Scientist: The target is a MaoC domain-containing protein dehydratase from Salinisphaera, possibly just one domain of it: MIAFDDLMPGQVVVLGPTGASRDEVLAFARAYDPQPFHLSDEAASQTYFGRLSASGWHTGALMLDLLINNPDWPLACRGCHEIRDLRWRAPVYPDDRLSARVTVIDCDVPEAQGAGRVTLDLLLSNQDDATVAQMTAVLAVARRI

The starting design is a 79-residue minibinder: SLEEFLEELAREIKKGKTKEEYMRIARKLYDYAVENNVSKDQFMKGLHFVVKEMIKNGVVLDKELSSFHMELKREYLRR

Structure prediction before any mutation:
Amino acid sequence: MIAFDDLMPGQVVVLGPTGASRDEVLAFARAYDPQPFHLSDEAASQTYFGRLSASGWHTGALMLDLLINNPDWPLACRGCHEIRDLRWRAPVYPDDRLSARVTVIDCDVPEAQGAGRVTLDLLLSNQDDATVAQMTAVLAVARRI
Amino acid sequence: SLEEFLEELAREIKKGKTKEEYMRIARKLYDYAVENNVSKDQFMKGLHFVVKEMIKNGVVLDKELSSFHMELKREYLRR
């Protein structure tokens, strides 16, 4: 487990790859973002996306999953206080291979007992090194002492 | 006060831009903290301030600096 006390501002880690299958894209969209261009290639062909694409919110979920469910960076996460500046820069398609460059921006020591606040920048890129999304996450991270 | 000392260190950081200067300045913070019985939390806040100021002024955080930072932090937290 990586605790708050194991982190420092300026650290960089690369996490991934991650992605979503066609079936996963469809399941997420049906449940949470049933816009036509997230539900069929035919509908998407009429749009900027060109073919079936993942909901932006699915991309957001993949980014968070990389942070909290990655065995290579087992962050002792206790929740998320805030997401800032979430931007979708390019479409994400089924079977894209996505990787995040994560930078620790700040480690804010709490005034009281409990988790520390860690501010992280995520830059998500695909297999062609194109930026597809970015966000800033403020996480509660457990302290070692 | 720790706040006044950190302001002094920030002025030094603006003048120095090398790994050696970061290590020297972080060690000065450590020595001040020992001398003045600074709490572990306040020391960590100060150390985080110093590293953020160095990055802002162009110091690259490489493996050596990261190890130095972690070693200094652990040393103080063990007190």
């Amino acid at each position: 487990m990586i605790a708050f006390d194991d982190l420092m501002p300026g650290q960089v880690v690369v996490l991934g790859p991650t992605g979503a299958s066609r079936d996963e894209v469809l399941a997420f969209a049906r449940a949470y973002d049933p816009q036509p261009f997230h539900l069929s290639d035919e509908a998407a062909s009429q749009t900027y996306f060109g073919r079936l694409s993942a909901s932006g919110w699915h991309t957001g979920a993949l980014m968070l999953d990389l942070l909290i469910n990655n065995p290579d960076w087992p962050l002792a996460c206790r929740g998320c206080h805030e997401i800032r500046d979430l931007r979708w820069r390019a479409p994400v398609y089924p079977d894209d291979r996505l990787s995040a460059r994560v930078t620790v921006i700040d480690c804010d020591v709490p005034e009281a007992q409990g988790a520390g606040r860690v501010t992280l920048d995520l830059l998500l890129s695909n297999q062609d090194d194109a930026t597809v999304a970015q966000m800033t996450a403020v996480l509660a991270v457990a302290r070692r002492i | 006060s720790l706040e006044e000392f950190l302001e002094e260190l920030a002025r030094e950081i603006k003048k120095g831009k090398t790994k050696e200067e970061y290590m020297r300045i972080a060690r000065k913070l450590y020595d001040y903290a020992v001398e003045n019985n600074v709490s572990k939390d306040q020391f960590m806040k100060g150390l985080h301030f110093v590293v953020k100021e160095m990055i802002k002024n162009g110091v690259v955080l490489d493996k050596e600096l990261s190890s130095f930072h972690m070693e200094l932090k652990r040393e103080y937290l063990r007190r």

Where do they meet?

Colleague: Binder helices 3 and 4 and a loop cover the target's Phe4 to Gln11, with helix 3 also reaching Asp106, Cys107, Val109, Glu111 and Arg143. Nothing is measured in a lab: the structures are computed, and each effect is judged from a predicted interface. Each mutant changes one binder residue in the reference, the best design so far.

Scientist: What does leucine 61 to tyrosine do?

Colleague: It is predicted to bind better and becomes the reference. In the loop, leucine lies against the target's Met8 and Gly10, while tyrosine rests on Gly10. Glycine has no side chain, so a flat ring may cover its exposed backbone well.

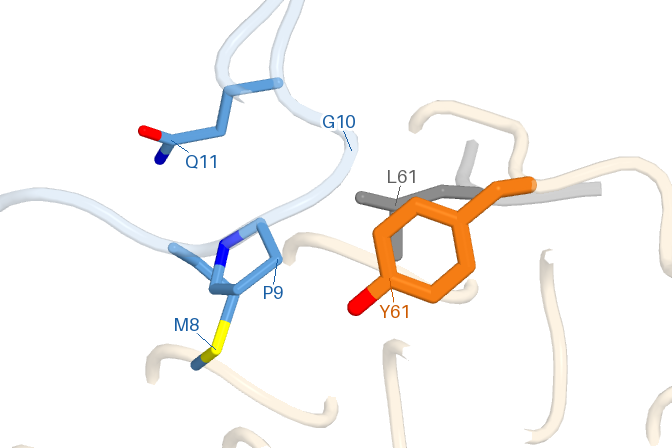
Leucine 61 to tyrosine near target Met8 and Gly10, with the old side chain gray, the new one orange and target residues blue. Each close-up shows one of several predicted models, with close polar atoms joined by dashes; the discussion ignores those that don't recur across predictions.

Scientist: And lysine 45 to tyrosine, in helix 3?

Colleague: The modelled interaction gets weaker. Lysine packs against the target's Val109 and forms a salt bridge with Glu111. Tyrosine cannot supply that charge and only grazes Val109.

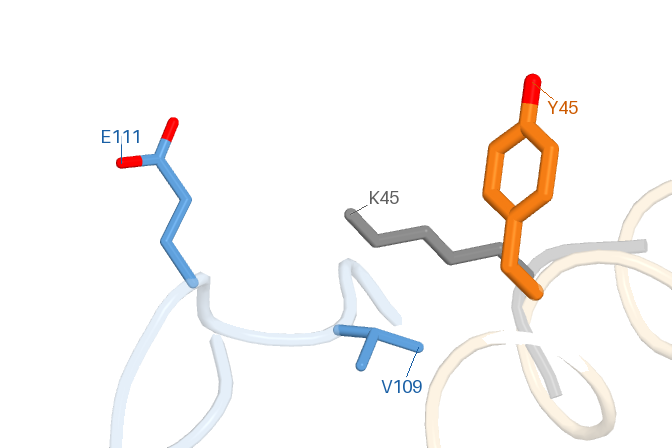
Lysine 45 to tyrosine beside target Val109 and Glu111.

Scientist: What about lysine 73 to alanine, in helix 4?

Colleague: That is predicted to diminish binding greatly. Lysine hydrogen-bonds to the target backbone at Asp5 and Leu7 and lies against Asp5 and Met8. Alanine keeps none of this. Several helix 3 contacts also go, suggesting that the lysine steadies the wider interface.

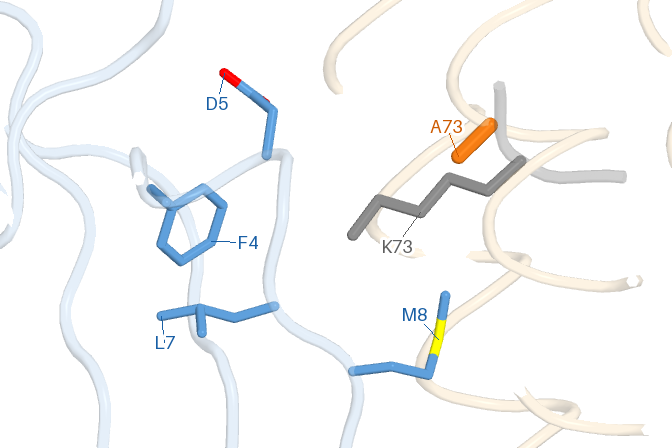
Lysine 73 to alanine near target Asp5, Leu7 and Met8.

Scientist: How does methionine 70 to aspartate fare?

Colleague: It is predicted to bind worse. From helix 4, methionine nestles against the target's Asp6, Leu7 and Met8, whereas aspartate hardly reaches Asp6 and Met8. A short, negative side chain probably suits neither the greasy surface nor the neighbouring acid.

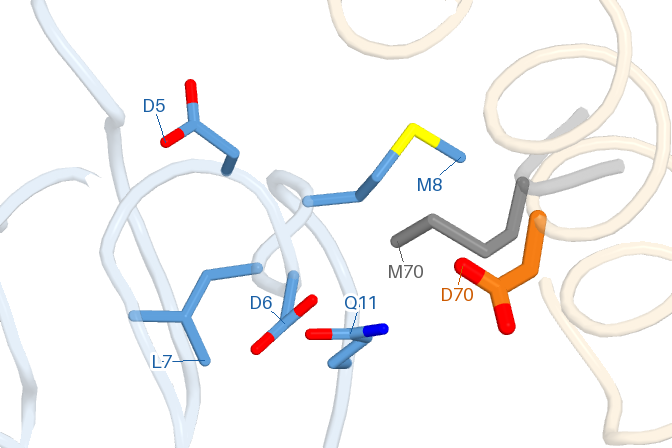
Methionine 70 to aspartate near target Asp6, Leu7 and Met8.

Scientist: Suppose we change lysine 73 to arginine?

Colleague: The modelled interaction gets far weaker, and no reliable bound arrangement emerges to inspect. Positive charge alone seems insufficient. Lysine's compact tip may fit among the target's backbone oxygens in a way that arginine's broad one cannot.

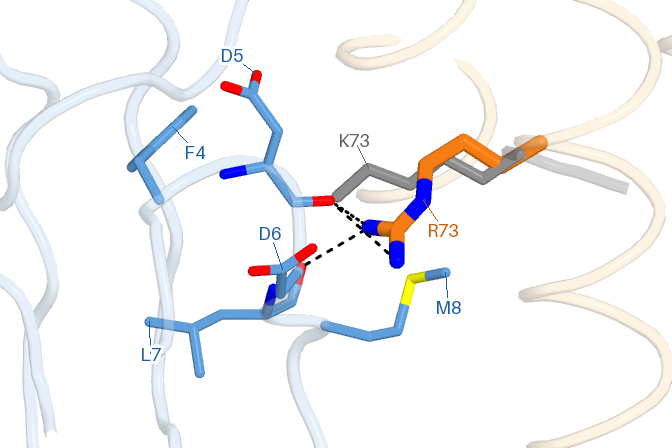
Lysine 73 to arginine near target Asp5, Leu7 and Met8.

Scientist: What happens with aspartate 41 to glutamine?

Colleague: Predicted binding is diminished. Both residues touch the target's Val109 from helix 3, but neutral glutamine gives up the salt bridge to Arg143, which is the likely cost.

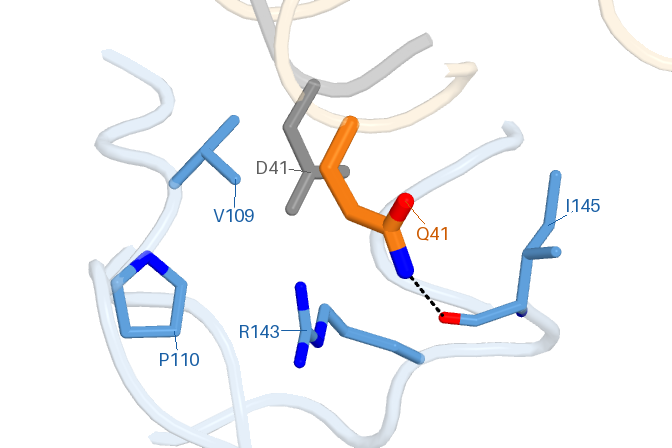
Aspartate 41 to glutamine beside target Val109 and Arg143.

Scientist: And tyrosine 61 to phenylalanine?

Colleague: This mutant is predicted to bind much worse. The ring's contact shifts from the target's Gly10 to Met8, and binder Leu47 and Lys73 lose their packing on Met8. The hydroxyl may help position the ring, though tyrosine shows no hydrogen bond to the target that would explain so large an effect.

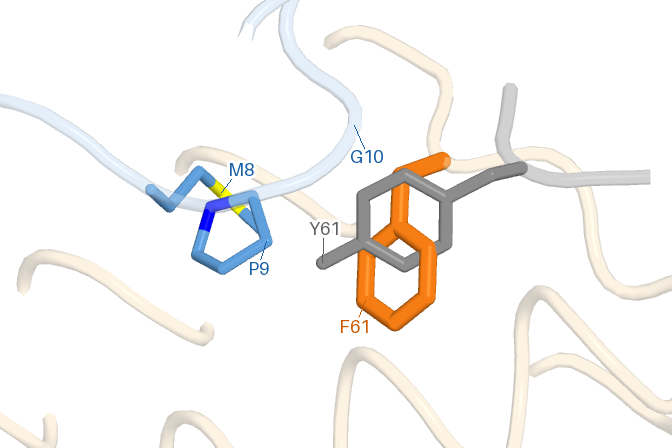
Tyrosine 61 to phenylalanine near target Met8 and Gly10.

Scientist: What of methionine 70 to phenylalanine?

Colleague: The modelled interaction weakens. The ring keeps the target's Leu7 and Met8 but trades Asp6 for Gln11, while binder Tyr61 slips off Gly10. Taken with the aspartate mutant, this suggests that the spot needs methionine's flexible shape as well as its hydrophobicity.

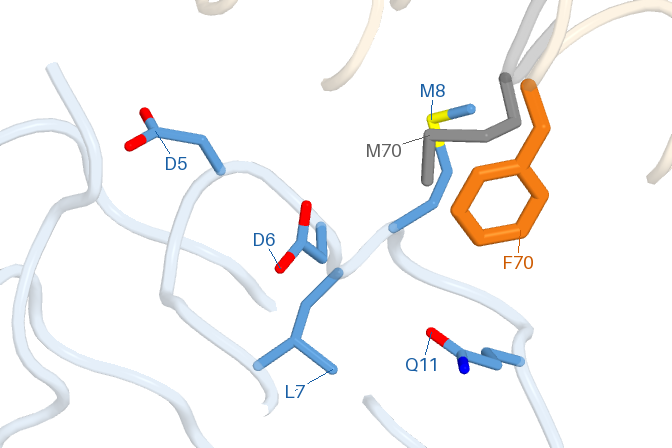
Methionine 70 to phenylalanine near target Asp6, Leu7, Met8 and Gln11.

Scientist: How about serine 66 to histidine, in helix 4?

Colleague: It is predicted to boost binding, so it joins Tyr61 in the reference. Serine has no lasting contact with the target, whereas histidine reaches Gln11, plausibly extending the interface. Binder Tyr61 also picks up the target's Met8, and binder Met44 picks up Phe4.

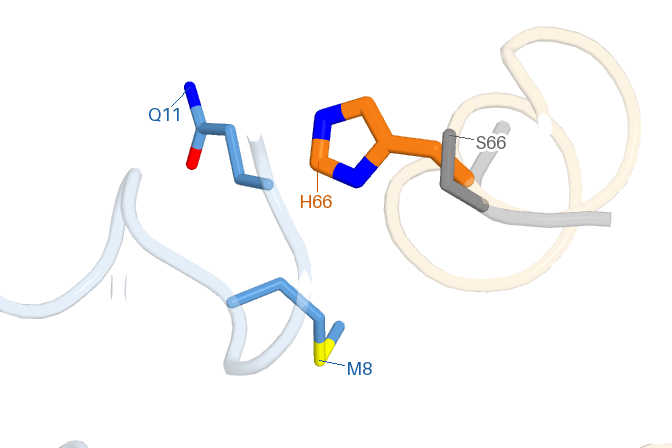
Serine 66 to histidine near target Met8 and Gln11.

Scientist: And valine 50 to leucine?

Colleague: Predicted binding is about the same, and the reference stays. Neither side chain makes steady contact with the target from this helix 3 position, and a few added contacts elsewhere bring no clear benefit.

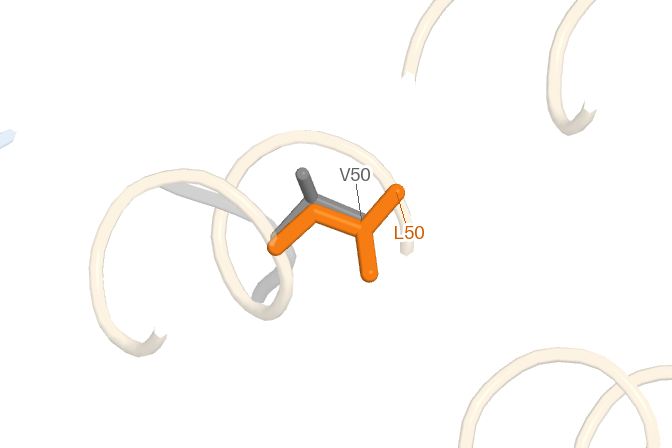
Valine 50 to leucine, with no target residue close enough to be drawn.

Scientist: What does lysine 52 to arginine give?

Colleague: A mutant predicted to bind worse. Both side chains reach from helix 3 to pack on the target's Pro9 and Asp106 and form a salt bridge with Asp106, so those contacts don't explain the drop. Elsewhere, binder Met44 loses Phe4 while binder Val51 gains Pro9.

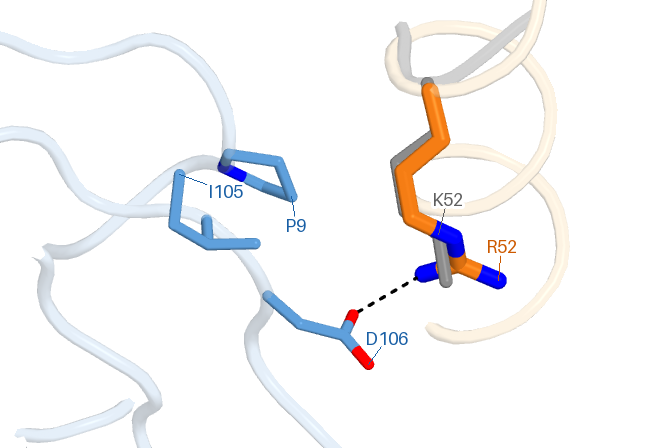
Lysine 52 to arginine beside target Pro9 and Asp106.

Scientist: And histidine 66 to asparagine?

Colleague: The modelled interaction is essentially unchanged, so histidine stays. Asparagine also lies against the target's Gln11. Reaching that residue, which serine fails to do, seems to matter more than having a ring.

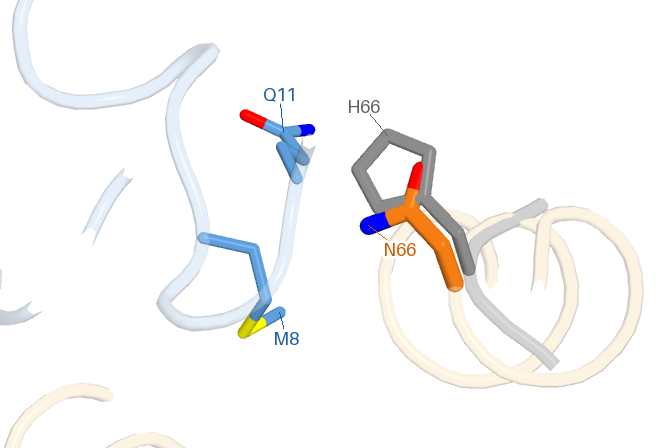
Histidine 66 to asparagine near target Met8 and Gln11.

Scientist: What about isoleucine 55 to lysine?

Colleague: It is predicted to diminish binding sharply. Isoleucine only brushes the target's Pro9 and Gly10, and lysine actually packs on Gly10, so lost contact isn't the explanation. Perhaps a charge is poorly accommodated there, or isoleucine supports the binder's own fold.

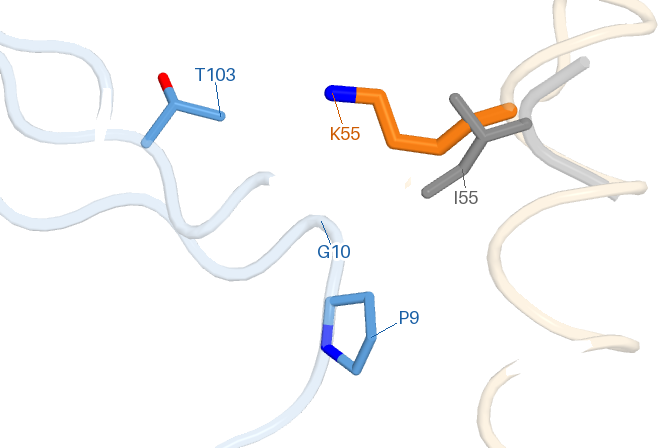
Isoleucine 55 to lysine near target Pro9 and Gly10.

Scientist: How does leucine 77 to histidine do?

Colleague: The modelled interaction gets weaker. Leucine, in helix 4, lightly touches the target's Asp5 and Ile145, and histidine holds neither. That thin hydrophobic cover may be useful, but the contacts offer only a weak explanation.

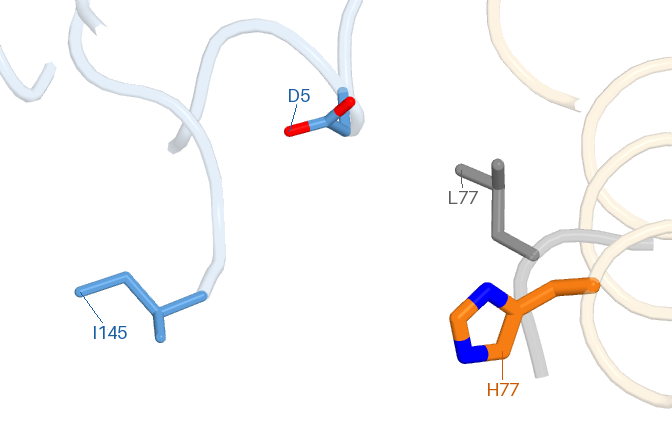
Leucine 77 to histidine near target Asp5 and Ile145.

Scientist: And methionine 44 to glutamine, in helix 3?

Colleague: This one is predicted to bind better and becomes the reference, keeping Tyr61 and His66. Methionine packs against the target's Phe4 and Val109, while glutamine instead hydrogen-bonds to Asp5. An amide of similar length can donate to that carboxylate, which apparently outweighs the lost packing. Binder Tyr61 also gains contact with Gln11.

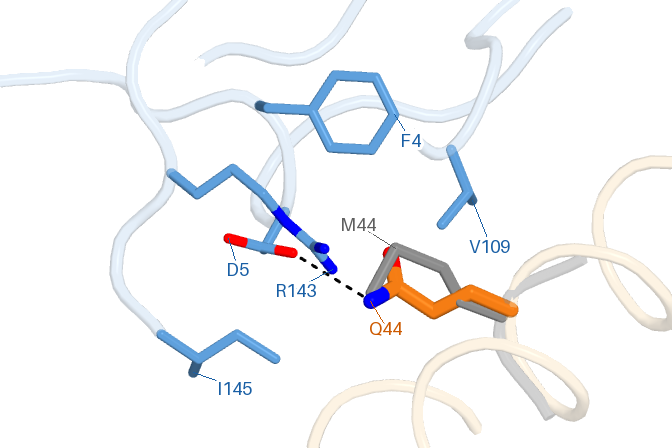
Methionine 44 to glutamine near target Phe4, Asp5 and Val109.

Scientist: What happens with aspartate 41 to arginine?

Colleague: It is predicted to bind worse. Arginine finds a salt bridge with the target's Glu111 and a hydrogen bond to the Pro110 backbone, but abandons Val109 and Arg143. As with glutamine here, losing the Arg143 pairing seems costly, and the new bonds don't make up for it.

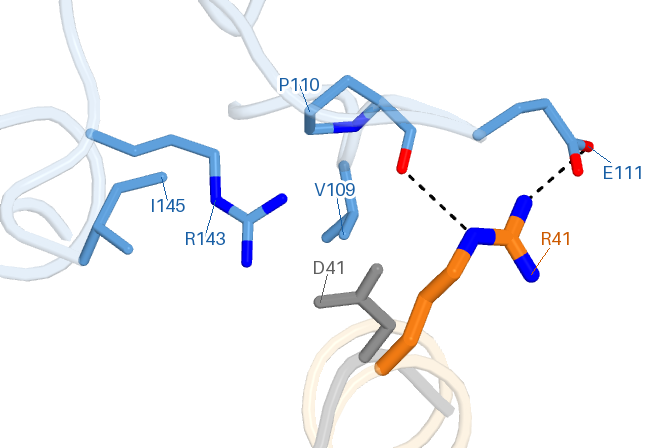
Aspartate 41 to arginine near target Val109, Pro110, Glu111 and Arg143.

Scientist: And histidine 69 to leucine?

Colleague: Predicted binding holds about level, so the change isn't kept. Either residue merely skims the target's Met8 from helix 4, probably too lightly for its chemistry to matter.

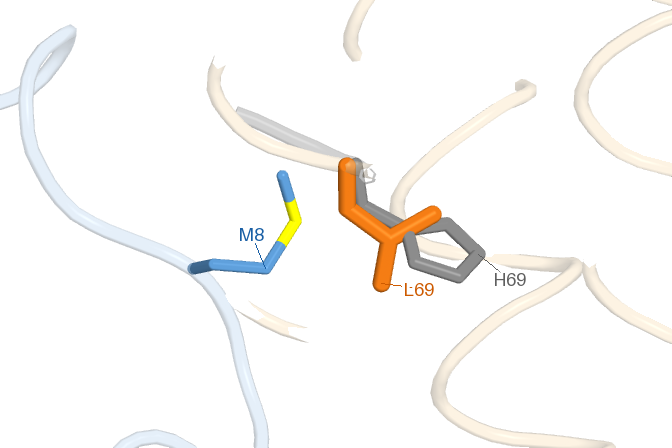
Histidine 69 to leucine near target Met8.

Scientist: What about leucine 77 to serine?

Colleague: The modelled interaction is weaker. Serine loses the light touch on the target's Asp5 and Ile145, and binder Tyr61 leaves Met8, although binder Gln44 gains a hydrogen bond to Arg143. With histidine also worse here, a hydrophobic residue appears preferable.

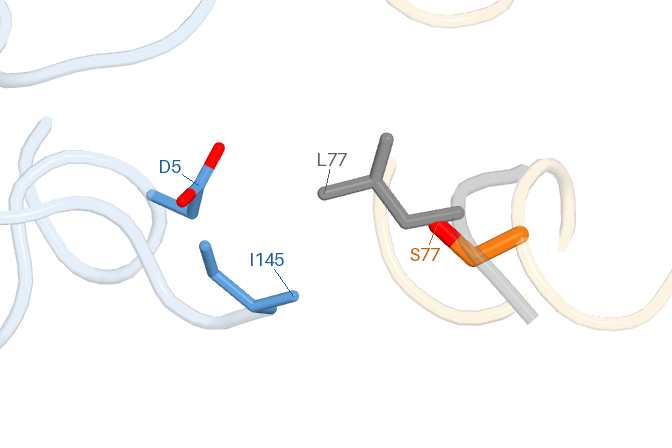
Leucine 77 to serine near target Asp5 and Ile145.

Scientist: Which design comes out best overall?

Colleague: The one combining leucine 61 to tyrosine, serine 66 to histidine and methionine 44 to glutamine. It is predicted to bind far better than the start, with a confidently modelled interface: SLEEFLEELAREIKKGKTKEEYMRIARKLYDYAVENNVSKDQFQKGLHFVVKEMIKNGVVYDKELHSFHMELKREYLRR

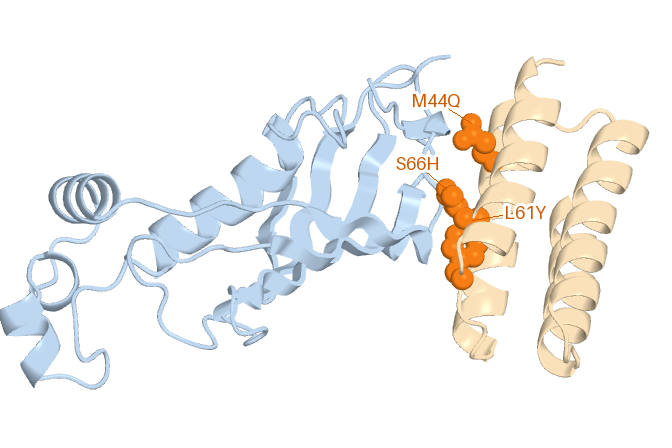
The whole final complex, with the target pale blue, the binder pale orange and side chains that differ from the start as orange spheres.

Scientist: So what does this target want from a binder?

Colleague: The predictions favor close packing over the target's Met8 to Gln11. On the binder, that means tyrosine at 61, flexible methionine at 70, and histidine or asparagine at 66. Binder Leu47 and Val51 also cover Met8, and His48 bonds to the Cys107 backbone, though these three go untested.

Around that patch, they favor specific polar partners: binder Lys73 for the target's Leu7 backbone, Asp41 for Arg143, Gln44 for Asp5 and Lys52 for Asp106. Lys45 is preferred to tyrosine beside the target's Val109, and binder Ile55 and Leu77 are worth keeping despite their light contact. Positions 50 and 69 tolerate leucine.

Above all, the predictions argue against alanine or arginine at 73, phenylalanine at 61 and lysine at 55. Even a similar-looking side chain can be a poor substitute here.